The target is a DNA-binding transcriptional regulator of the ArsR family from Microlunatus soli.

Target sequence: MTPAVADESASLARLARALSDPVRLRMLVALSESPAYPSDLADALKVSPSNMLDHLRHLRECGLVESVPGGVGSFVRLADLHLVTAVEELRNSAAFAVTTRNARSGDRPAGIADESVILAGSCG

Starting binder, a nanobody: QVQLVQSGGGLVQAGGSLRLSCAASVRLSEFINVGWYRQAPGKQRELVADIVGRSSTGYADSGKGRFTISRDNAKNTVYLQMNRLKPEDTAVYYCHARRQYDDGEEAWGQGTQVTVSS

Here is the predicted structure of the unmutated complex.
């Protein structure tokens, strides 16, 4: 087995675990659209400041976000451009799956959110 | 190369207002942040305010409540509205922008003098 294949599996598992938490998922989606100061991110997602900092620490330890020095403090962004693109493509794939399911069933759309994935864990 | 062209500034009486403008040669969406710094005589350059991403903003304590940063994406322009100006706001004001992800390239405007007389 090559080290490259083992590294890719571990990296994908870390991303999957981060995506399984509803708050962290919303954070990754928001940050894929725009970087932000933590206080503004917390306000946008209606998450307490301390809870937001805990989630940011988790994502930072997983290598999914980074703090960038700003003038008044640090703001946060996704760790690299590939991750931004990956989150965007995952969103596109989820929208396609919903559209395909609705067309197959013949039912009218029930709304925007039709499923939630709830998993607990840390990057490790 | 990114160019930032500043306008506005000048002499104003204490209590007055000025609006600084900074026009970018590229779309503002190409920057991770855009903002304003100032440097008073004998002091180090310090941040005044910035916009991060689309709409997240930060303000230094010295101008909080008196200064407002904003952007006009159609004009690729960032503004700093400065109200209730004080003599200690006297400084050269610089527009600053940093690009997203690639090298983190920074660009600076040419500087605009703001002088607040008592």
């Amino acid at each position: 087995m090559t080290p490259a294949v083992a590294d890719e599996s571990a990296s994908l598992a870390r991303l999957a675990r981060a995506l399984s938490d509803p708050v962290r998922l919303r954070m990754l989606v928001a940050l894929s659209e725009s970087p932000a100061y933590p206080s503004d991110l917390a306000d946008a997602l209606k998450v307490s400041p301390s809870n937001m900092l805990d989630h940011l620490r988790h994502l930072r330890e997983c290598g999914l976000v980074e703090s960038v020095p700003g003038g008044v403090g640090s703001f946060v962004r996704l760790a690299d451009l590939h991750l931004v693109t990956a989150v965007e493509e995952l969103r596109n794939s989820a929208a396609f799956a919903v559209t395909t399911r609705n067309a197959r069933s013949g039912d009218r759309p029930a709304g925007i959110a039709d499923e939630s994935v709830i998993l607990a864990g840390s990057c490790g | 190369q990114v160019q930032l062209v500043q306008s506005g500034g000048g002499l104003v009486q204490a209590g007055g207002s000025l609006r600084l403008s900074c026009a970018a040669s590229v779309r503002l969406s190409e920057f991770i942040n855009v903002g304003w710094y100032r440097q008073a005589p004998g002091k180090q350059r310090e941040l005044v305010a910035d916009i991060v991403g689309r709409s997240s903003t930060g303000y230094a304590d010295s101008g909080k409540g008196r200064f407002t940063i904003s952007r006009d994406n159609a004009k690729n322009t960032v503004y700093l509205q400065m109200n209730r100006l004080k003599p200690e706001d006297t400084a050269v004001y610089y527009c600053h922008a940093r690009r997203q992800y690639d090298d983190g390239e920074e660009a600076w405007g040419q500087g605009t003098q703001v002088t607040v007389s008592s």

Structures and outcomes alike were computed: each effect is a score that a structure prediction model gave the interface, and no experiment has confirmed any of them.

## Round 1: F31H + G58A

When F31H + G58A was modeled, the complex with the target was stabilized. Both positions lie in the binder's recognition loops, 31 in CDR1 and 58 in CDR2 (numbering simply counts along the chain). His31 had no lasting contact, and neither had Phe31. Ala58 packed against the target's Tyr37 and Val72, which Gly58 had only grazed, probably because its methyl group adds a little nonpolar surface. Elsewhere, the binder's Gln100 gained a hydrogen bond to the target's Arg77, while Ile32 lost its packing. Both edits entered the parent sequence, and their shares cannot be separated.

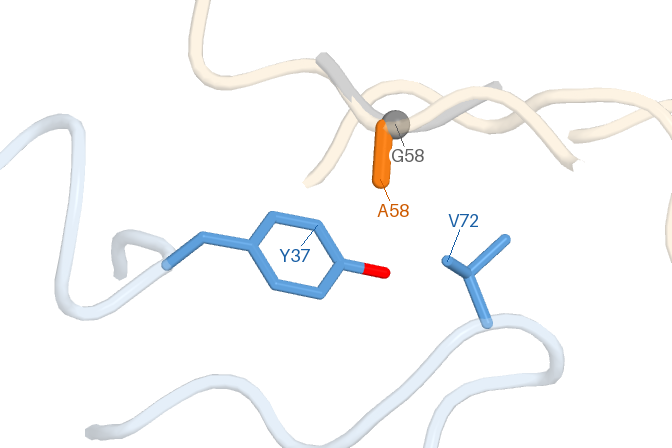
Close-up of G58A, with the old side chain in gray, the new one in orange and the target's Tyr37 and Val72 in blue. These views use one predicted model apiece and draw its polar contacts as dashes; the text goes by what most predictions agree on, which may be fewer bonds.

## Round 2: V52L + Y101W

Annotation for the binder: V52L + Y101W was predicted to make it bind the target much worse. In CDR2, Leu52 kept Val52's contacts with the target's Ala36, Tyr37 and Phe75 and added Pro35. In CDR3, Trp101 kept Tyr101's hydrogen bond to the backbone of Leu78 but no longer packed on that residue. The binder's Arg54 also lost its hydrogen bonds to Glu33 and Ser34. Two larger side chains may have fitted less comfortably here. The parent sequence stayed as it was.

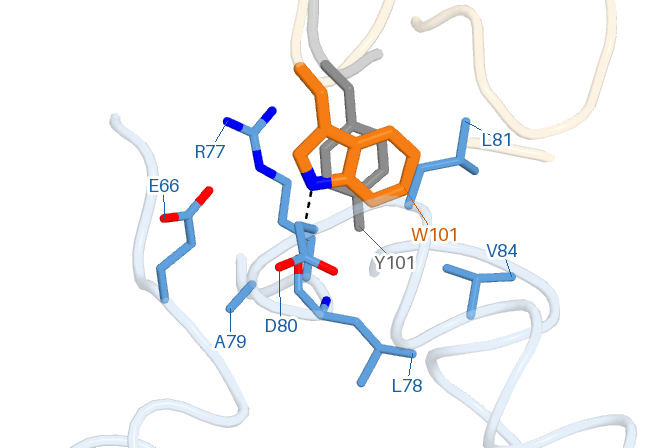
Close-up of Y101W with the target's Glu66, Arg77, Leu78, Ala79, Asp80, Leu81 and Val84.

## Round 3: D50I + R54Y

Scoring of D50I + R54Y against the target placed it far below the parent sequence in predicted binding. Both edits fall in CDR2. Asp50 had hydrogen-bonded to the target's Tyr37, and Arg54 had bonded to the backbone of Glu33 and packed on Ser34. The model found no reliable placement for the variant, so its new contacts are unknown. Isoleucine's side chain cannot form hydrogen bonds, which may have cost the Tyr37 interaction. Neither edit was kept.

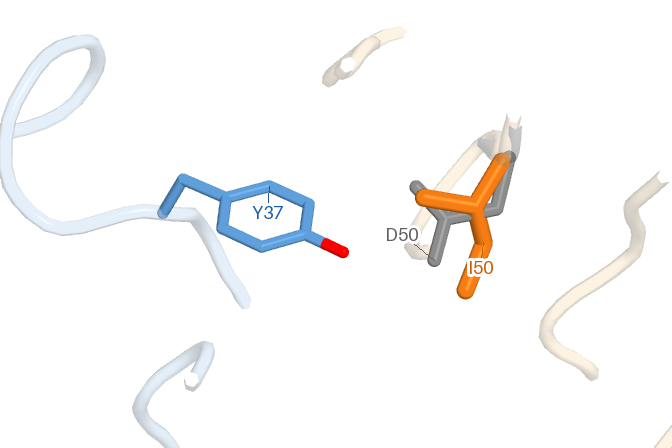
Close-up of D50I, the variant laid onto the earlier design's pose, with the target's Tyr37.

## Round 4: V52G + Y101R

The V52G + Y101R variant was expected to bind the target less tightly than the parent sequence. Val52 had packed on Ala36, Tyr37 and Phe75, and Tyr101 on a patch running from Arg77 to Val84. In the new model the binder sat differently: Gly52 only brushed the target's Glu66 and Arg77, and Arg101 only brushed Arg60. Losing nonpolar surface at 52 and an aromatic ring at 101 may have weakened the original docking. The parent sequence was retained.

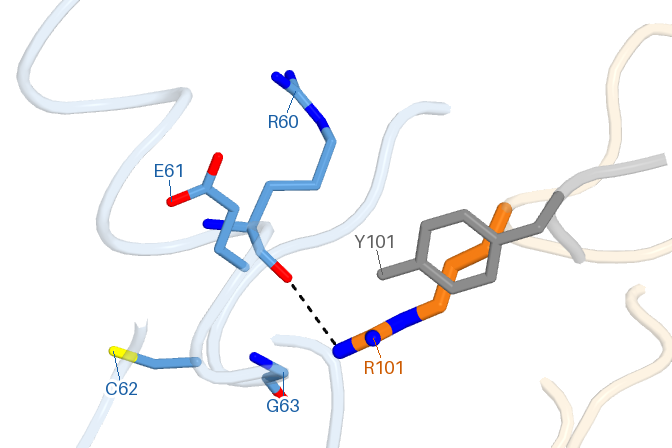
Close-up of Y101R, the old binder laid onto the new pose, with the target's Arg60, Glu61, Cys62 and Gly63.

## Round 5: Y59E + Y101V

When Y59E + Y101V was modeled, the complex with the target was strongly destabilized. Tyr59, late in CDR2, had only skimmed the target's Val72. Tyr101 had done far more, packing on Arg77, Leu78, Asp80, Leu81 and Val84 and hydrogen-bonding to Leu78's backbone. The variant's position could not be predicted with confidence. Valine is smaller than tyrosine and has no side-chain hydrogen-bonding group, a likely handicap at 101. Neither edit was carried forward.

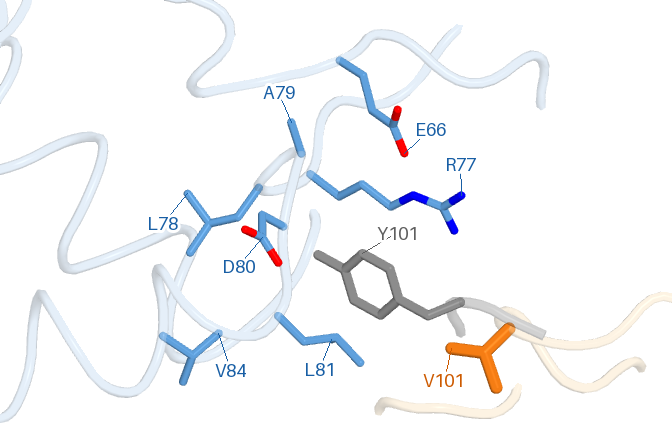
Close-up of Y101V with the target's Glu66, Arg77, Leu78, Ala79, Asp80, Leu81 and Val84.

## Round 6: E30I + A58G

Annotation for the binder: E30I + A58G was predicted to make it bind the target worse. In CDR1, Glu30 had lightly touched the target's Glu33, and Ile30 did little more, brushing Glu33 and Pro35. The second edit undid an earlier gain: Ala58's packing on Tyr37 and Val72 shrank to a graze with Gly58, plausibly for want of the methyl group. The parent sequence kept Glu30 and Ala58.

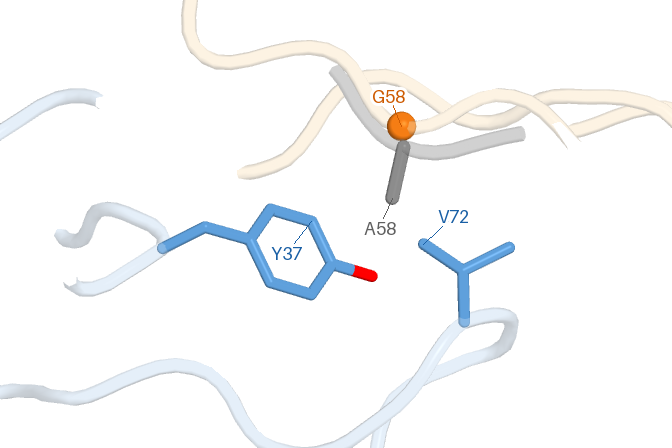
Close-up of A58G with the target's Tyr37 and Val72.

## Round 7: S56N + Y59K

Scoring of S56N + Y59K against the target placed it far below the parent sequence in predicted binding. Ser56, in CDR2, had packed on the target's Ala36 and Asp40 and hydrogen-bonded to both Asp40 and the backbone of Tyr37. Tyr59 had only a marginal contact with Val72. No dependable arrangement emerged for the variant. Asparagine is also polar but larger than serine, so a tight fit at 56 is one possible explanation. Both edits were dropped.

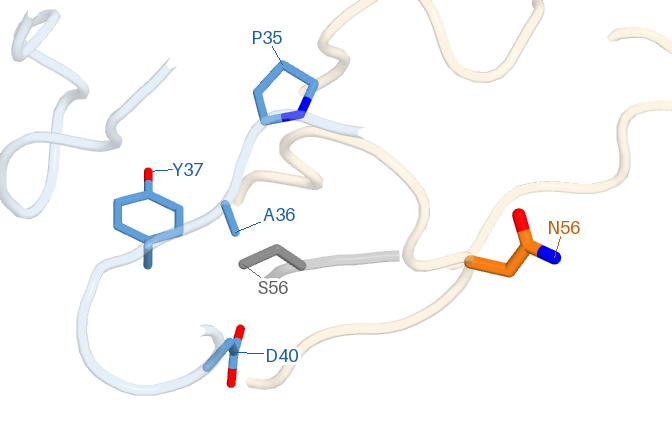
Close-up of S56N, the variant laid onto the earlier design's pose, with the target's Pro35, Ala36, Tyr37 and Asp40.

## Round 8: N33H + Y59V

The N33H + Y59V variant was expected to bind the target more tightly than the parent sequence. Asn33, in CDR1, had lightly touched the target's Phe75, and His33 packed on it. Val59 met Val72 as slightly as Tyr59 had. Nearby, the binder's Asp50 gained packing on Val72 and a hydrogen bond to its backbone, and Gln100 packed on Phe75. Histidine's aromatic ring may suit Phe75 better than asparagine does. Both edits joined the parent sequence.

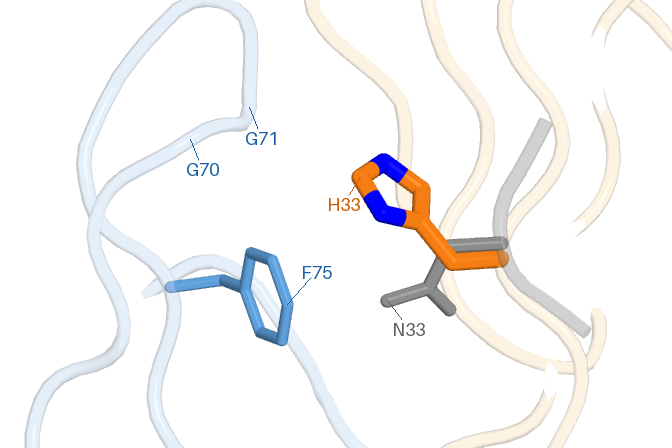
Close-up of N33H with the target's Gly70, Gly71 and Phe75.

## Round 9: E30G + I32E

When E30G + I32E was modeled, the complex with the target was stabilized. Both edits sit in CDR1. Glu30 had packed on the target's Ser34, while Gly30 merely grazed Glu33, Ser34 and Pro35. Position 32 had no lasting contact before or after. The visible gain was next door: the binder's His31 now hydrogen-bonded to the backbone of Ser32 and packed on Pro35. Small Gly30 may have left His31 more room. Both edits were carried forward.

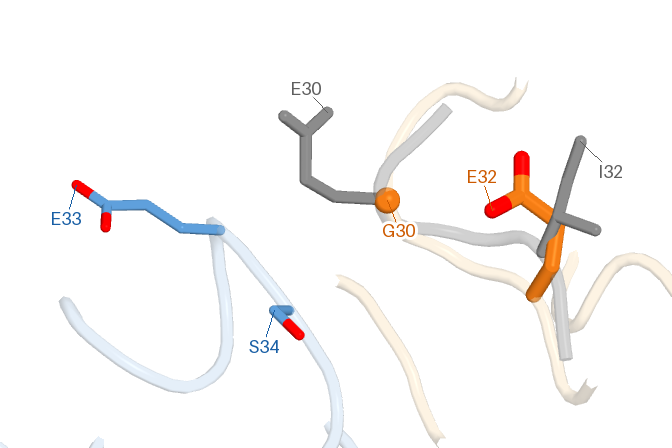
Close-up of E30G and I32E with the target's Glu33 and Ser34.

## Round 10: G30N + V52I

Annotation for the binder: G30N + V52I was predicted to make it bind the target about as well as before. Asn30 gained a hydrogen bond from its own backbone to the target's Ser34, but Arg54 lost the one its backbone had made to the same residue. Ile52 kept Val52's packing on Pro35, Tyr37 and Phe75 and added Ala36. Valine and isoleucine are similar nonpolar side chains, which fits the small change. The parent sequence was left with Gly30 and Val52.

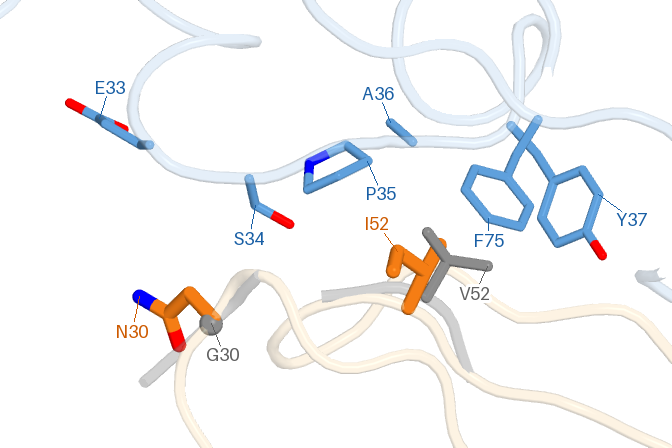
Close-up of V52I and G30N with the target's Glu33, Ser34, Pro35, Ala36, Tyr37 and Phe75.

## Round 11: V52Y + T57F

Scoring of V52Y + T57F against the target placed it far below the parent sequence in predicted binding. Val52 had packed on the target's Pro35, Tyr37 and Phe75. Thr57, also in CDR2, had used its backbone to hydrogen-bond to Asp40. The model gave no trustworthy pose. Both new side chains are large aromatics, and their bulk may not have fitted. Neither was kept.

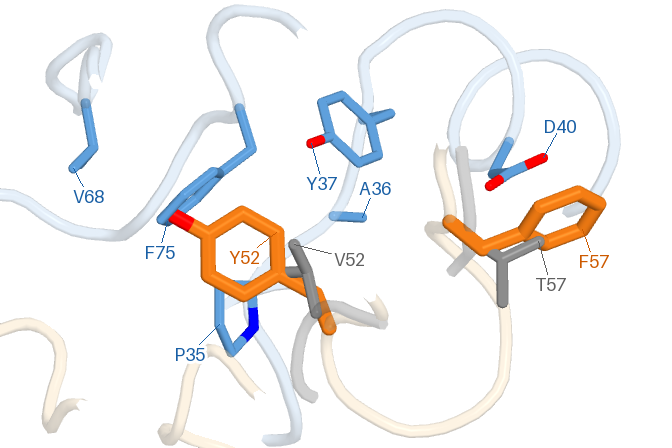
Close-up of V52Y and T57F, the variant laid onto the earlier design's pose, with the target's Pro35, Ala36, Tyr37, Asp40, Val68 and Phe75.

## Round 12: G30L + H33N

The G30L + H33N variant was expected to bind the target far less tightly than the parent sequence. Yet the listed contacts hardly moved: Leu30 grazed the target's Glu33, Ser34 and Pro35 as Gly30 had, and Asn33 still packed on Phe75. The contacts therefore do not explain the size of the drop, nor show which edit mattered more. Gly30 and His33 remained in the parent sequence.

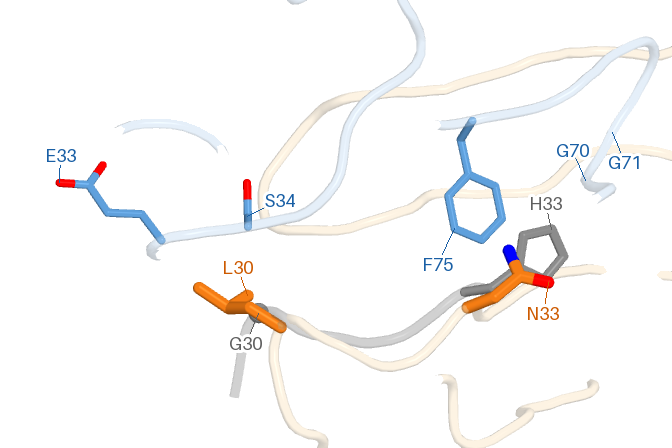
Close-up of H33N and G30L with the target's Glu33, Ser34, Gly70, Gly71 and Phe75.

## Round 13: T57I + Y101I

When T57I + Y101I was modeled, the complex with the target was strongly destabilized. Ile101 packed only on the target's Leu81, giving up Tyr101's contacts with Arg77, Leu78, Asp80 and Val84 and its hydrogen bond to Leu78's backbone. Ile57 only touched Tyr37 and Asp40, without the backbone hydrogen bond Thr57 had made. Isoleucine lacks tyrosine's ring and hydroxyl, which probably hurt at 101. The parent sequence did not change.

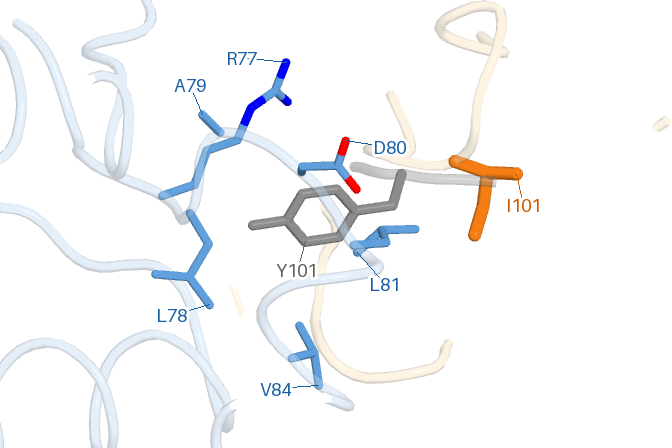
Close-up of Y101I with the target's Arg77, Leu78, Ala79, Asp80, Leu81 and Val84.

## Round 14: G53S + D102N

Annotation for the binder: G53S + D102N was predicted to make it bind the target worse. In CDR2, Ser53 packed on the target's Ser34, where Gly53 had only skimmed it. In CDR3, Asp102's slight touch on Leu81 vanished with Asn102. His31 lost its packing on Pro35, and Gln100 exchanged a backbone hydrogen bond to Arg77 for a side-chain one. These mixed changes give no clear reason for the result. Both edits were set aside.

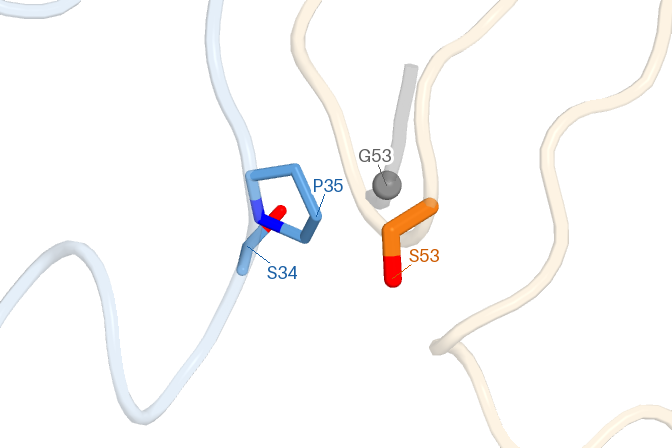
Close-up of G53S with the target's Ser34 and Pro35.

## Round 15: H31F + V52I

Scoring of H31F + V52I against the target placed it far below the parent sequence in predicted binding. His31 had packed on the target's Glu33, Pro35 and Val84 and hydrogen-bonded to Ser32's backbone; Phe31 held no steady contact. Ile52 again packed well. Glu32 gained a salt bridge with Arg77, but His33 lost Phe75 and Asp50 lost Val72. Phenylalanine's side chain cannot hydrogen-bond, a plausible part of the loss. His31 and Val52 stayed.

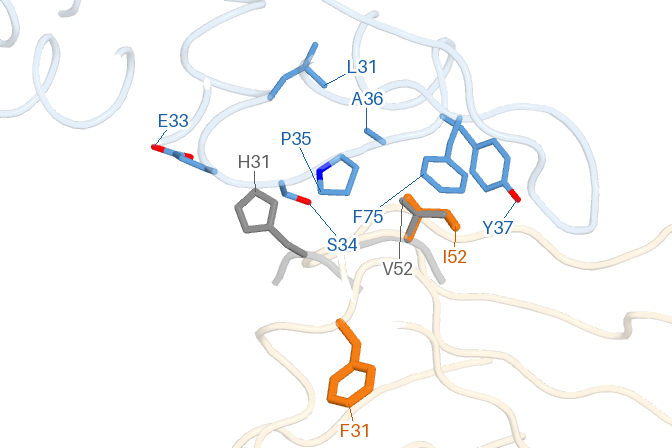
Close-up of V52I and H31F with the target's Leu31, Glu33, Ser34, Pro35, Ala36, Tyr37 and Phe75.

## Round 16: V52I + S56G

The V52I + S56G variant was expected to bind the target far less tightly than the parent sequence. Ile52 kept its nonpolar contacts. Gly56 only grazed the target's Tyr37 and Asp40, losing both of Ser56's hydrogen bonds, and Thr57's backbone bond to Asp40 went too. Glycine has no side chain to replace serine's hydroxyl, the likeliest weakness. Neither edit was adopted.

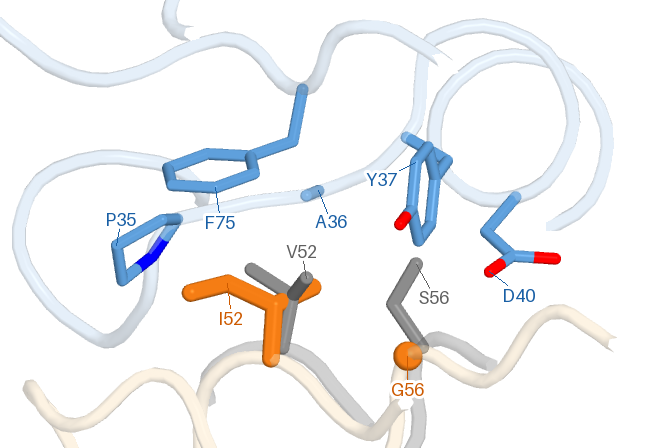
Close-up of V52I and S56G with the target's Pro35, Ala36, Tyr37, Asp40 and Phe75.

## Round 17: V52T + T57V

When V52T + T57V was modeled, the complex with the target was strongly destabilized. Val52 had packed on the target's Pro35, Tyr37 and Phe75, and Thr57's backbone had bonded to Asp40. The variant's pose was too uncertain to read contacts from. Threonine is close to valine in size but more polar, perhaps a poorer match for Phe75. The parent sequence kept Val52 and Thr57.

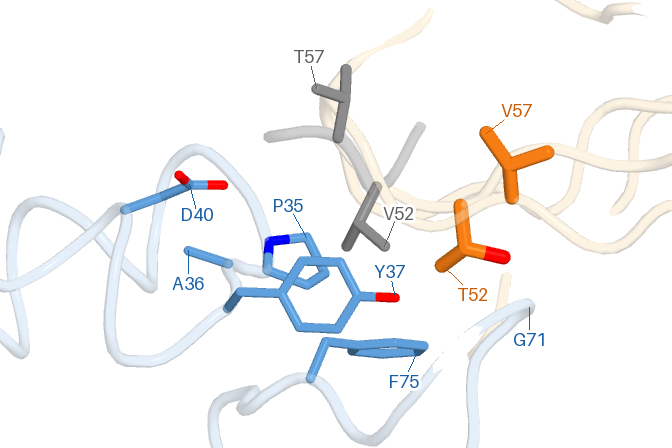
Close-up of V52T and T57V with the target's Pro35, Ala36, Tyr37, Asp40, Gly71 and Phe75.

## Round 18: H31Y + D50H

Annotation for the binder: H31Y + D50H was predicted to make it bind the target much worse. Tyr31 kept none of His31's steady contacts. His50 still hydrogen-bonded to the target's Tyr37 but exchanged Asp50's contacts with Val72 for ones with Gly70. Glu32 gained a salt bridge with Arg77, while Gln100 lost its contacts with Phe75 and Arg77. Tyrosine's greater size may have displaced the loop at 31. Neither edit was kept.

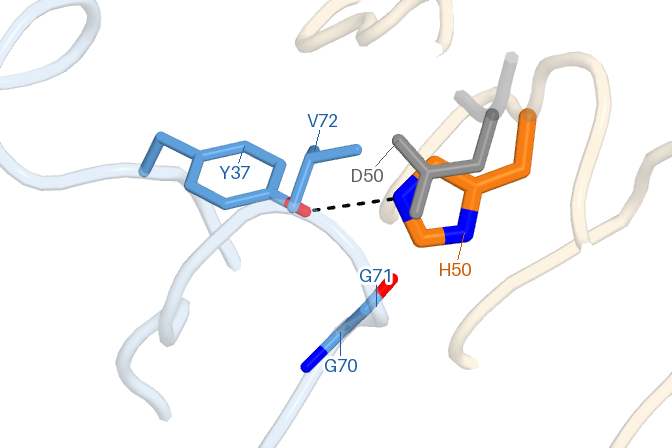
Close-up of D50H with the target's Tyr37, Gly70, Gly71 and Val72.

## The best design and what this target wants

The best design was the parent sequence set in round 9, carrying E30G, F31H, I32E, N33H, G58A and Y59V. It was predicted to bind far better than the starting binder.

Final sequence: QVQLVQSGGGLVQAGGSLRLSCAASVRLSGHEHVGWYRQAPGKQRELVADIVGRSSTAVADSGKGRFTISRDNAKNTVYLQMNRLKPEDTAVYYCHARRQYDDGEEAWGQGTQVTVSS

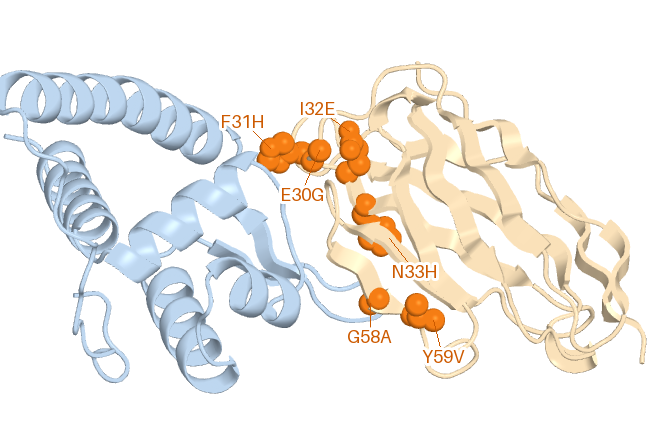
The whole final complex, with the target in pale blue, the binder in pale orange and the side chains that differ from the start as orange spheres.

Every round paired two edits, so these lessons are what the predictions favor, not proof about single residues.

The clearest preference is for tyrosine at binder position 101, where a ring and a hydrogen-bonding group meet the target's Arg77 to Val84 stretch. Trp, Arg, Val and Ile all came with losses. Position 52 favors a medium-sized nonpolar side chain against Pro35, Tyr37 and Phe75. Valine served well and isoleucine held level in one pairing, while Gly, Leu, Thr and Tyr fell in theirs.

Around the target's Tyr37 and Asp40, the predictions favor small, polar Ser56 over Gly or Asn, and Asp50 over Ile or His. Thr57 contributes through its backbone, yet Phe, Ile and Val there all accompanied large losses. Ala58 looks better than glycine beside Tyr37 and Val72.

In CDR1, His31 is favored over Phe or Tyr once Gly30 is in place, and His33 suits Phe75. Position 30 seems to prefer glycine or asparagine; Ile and Leu appeared only in weaker pairs. Arg54 near Glu33 and Ser34 is worth keeping, though its one replacement was tested alongside a change at Asp50.

What to avoid, then, is oversized side chains at 52, lost hydrogen-bonding groups at 56 and 101, and the assumption that one new contact, such as Glu32's salt bridge with Arg77, will make up for several lost ones.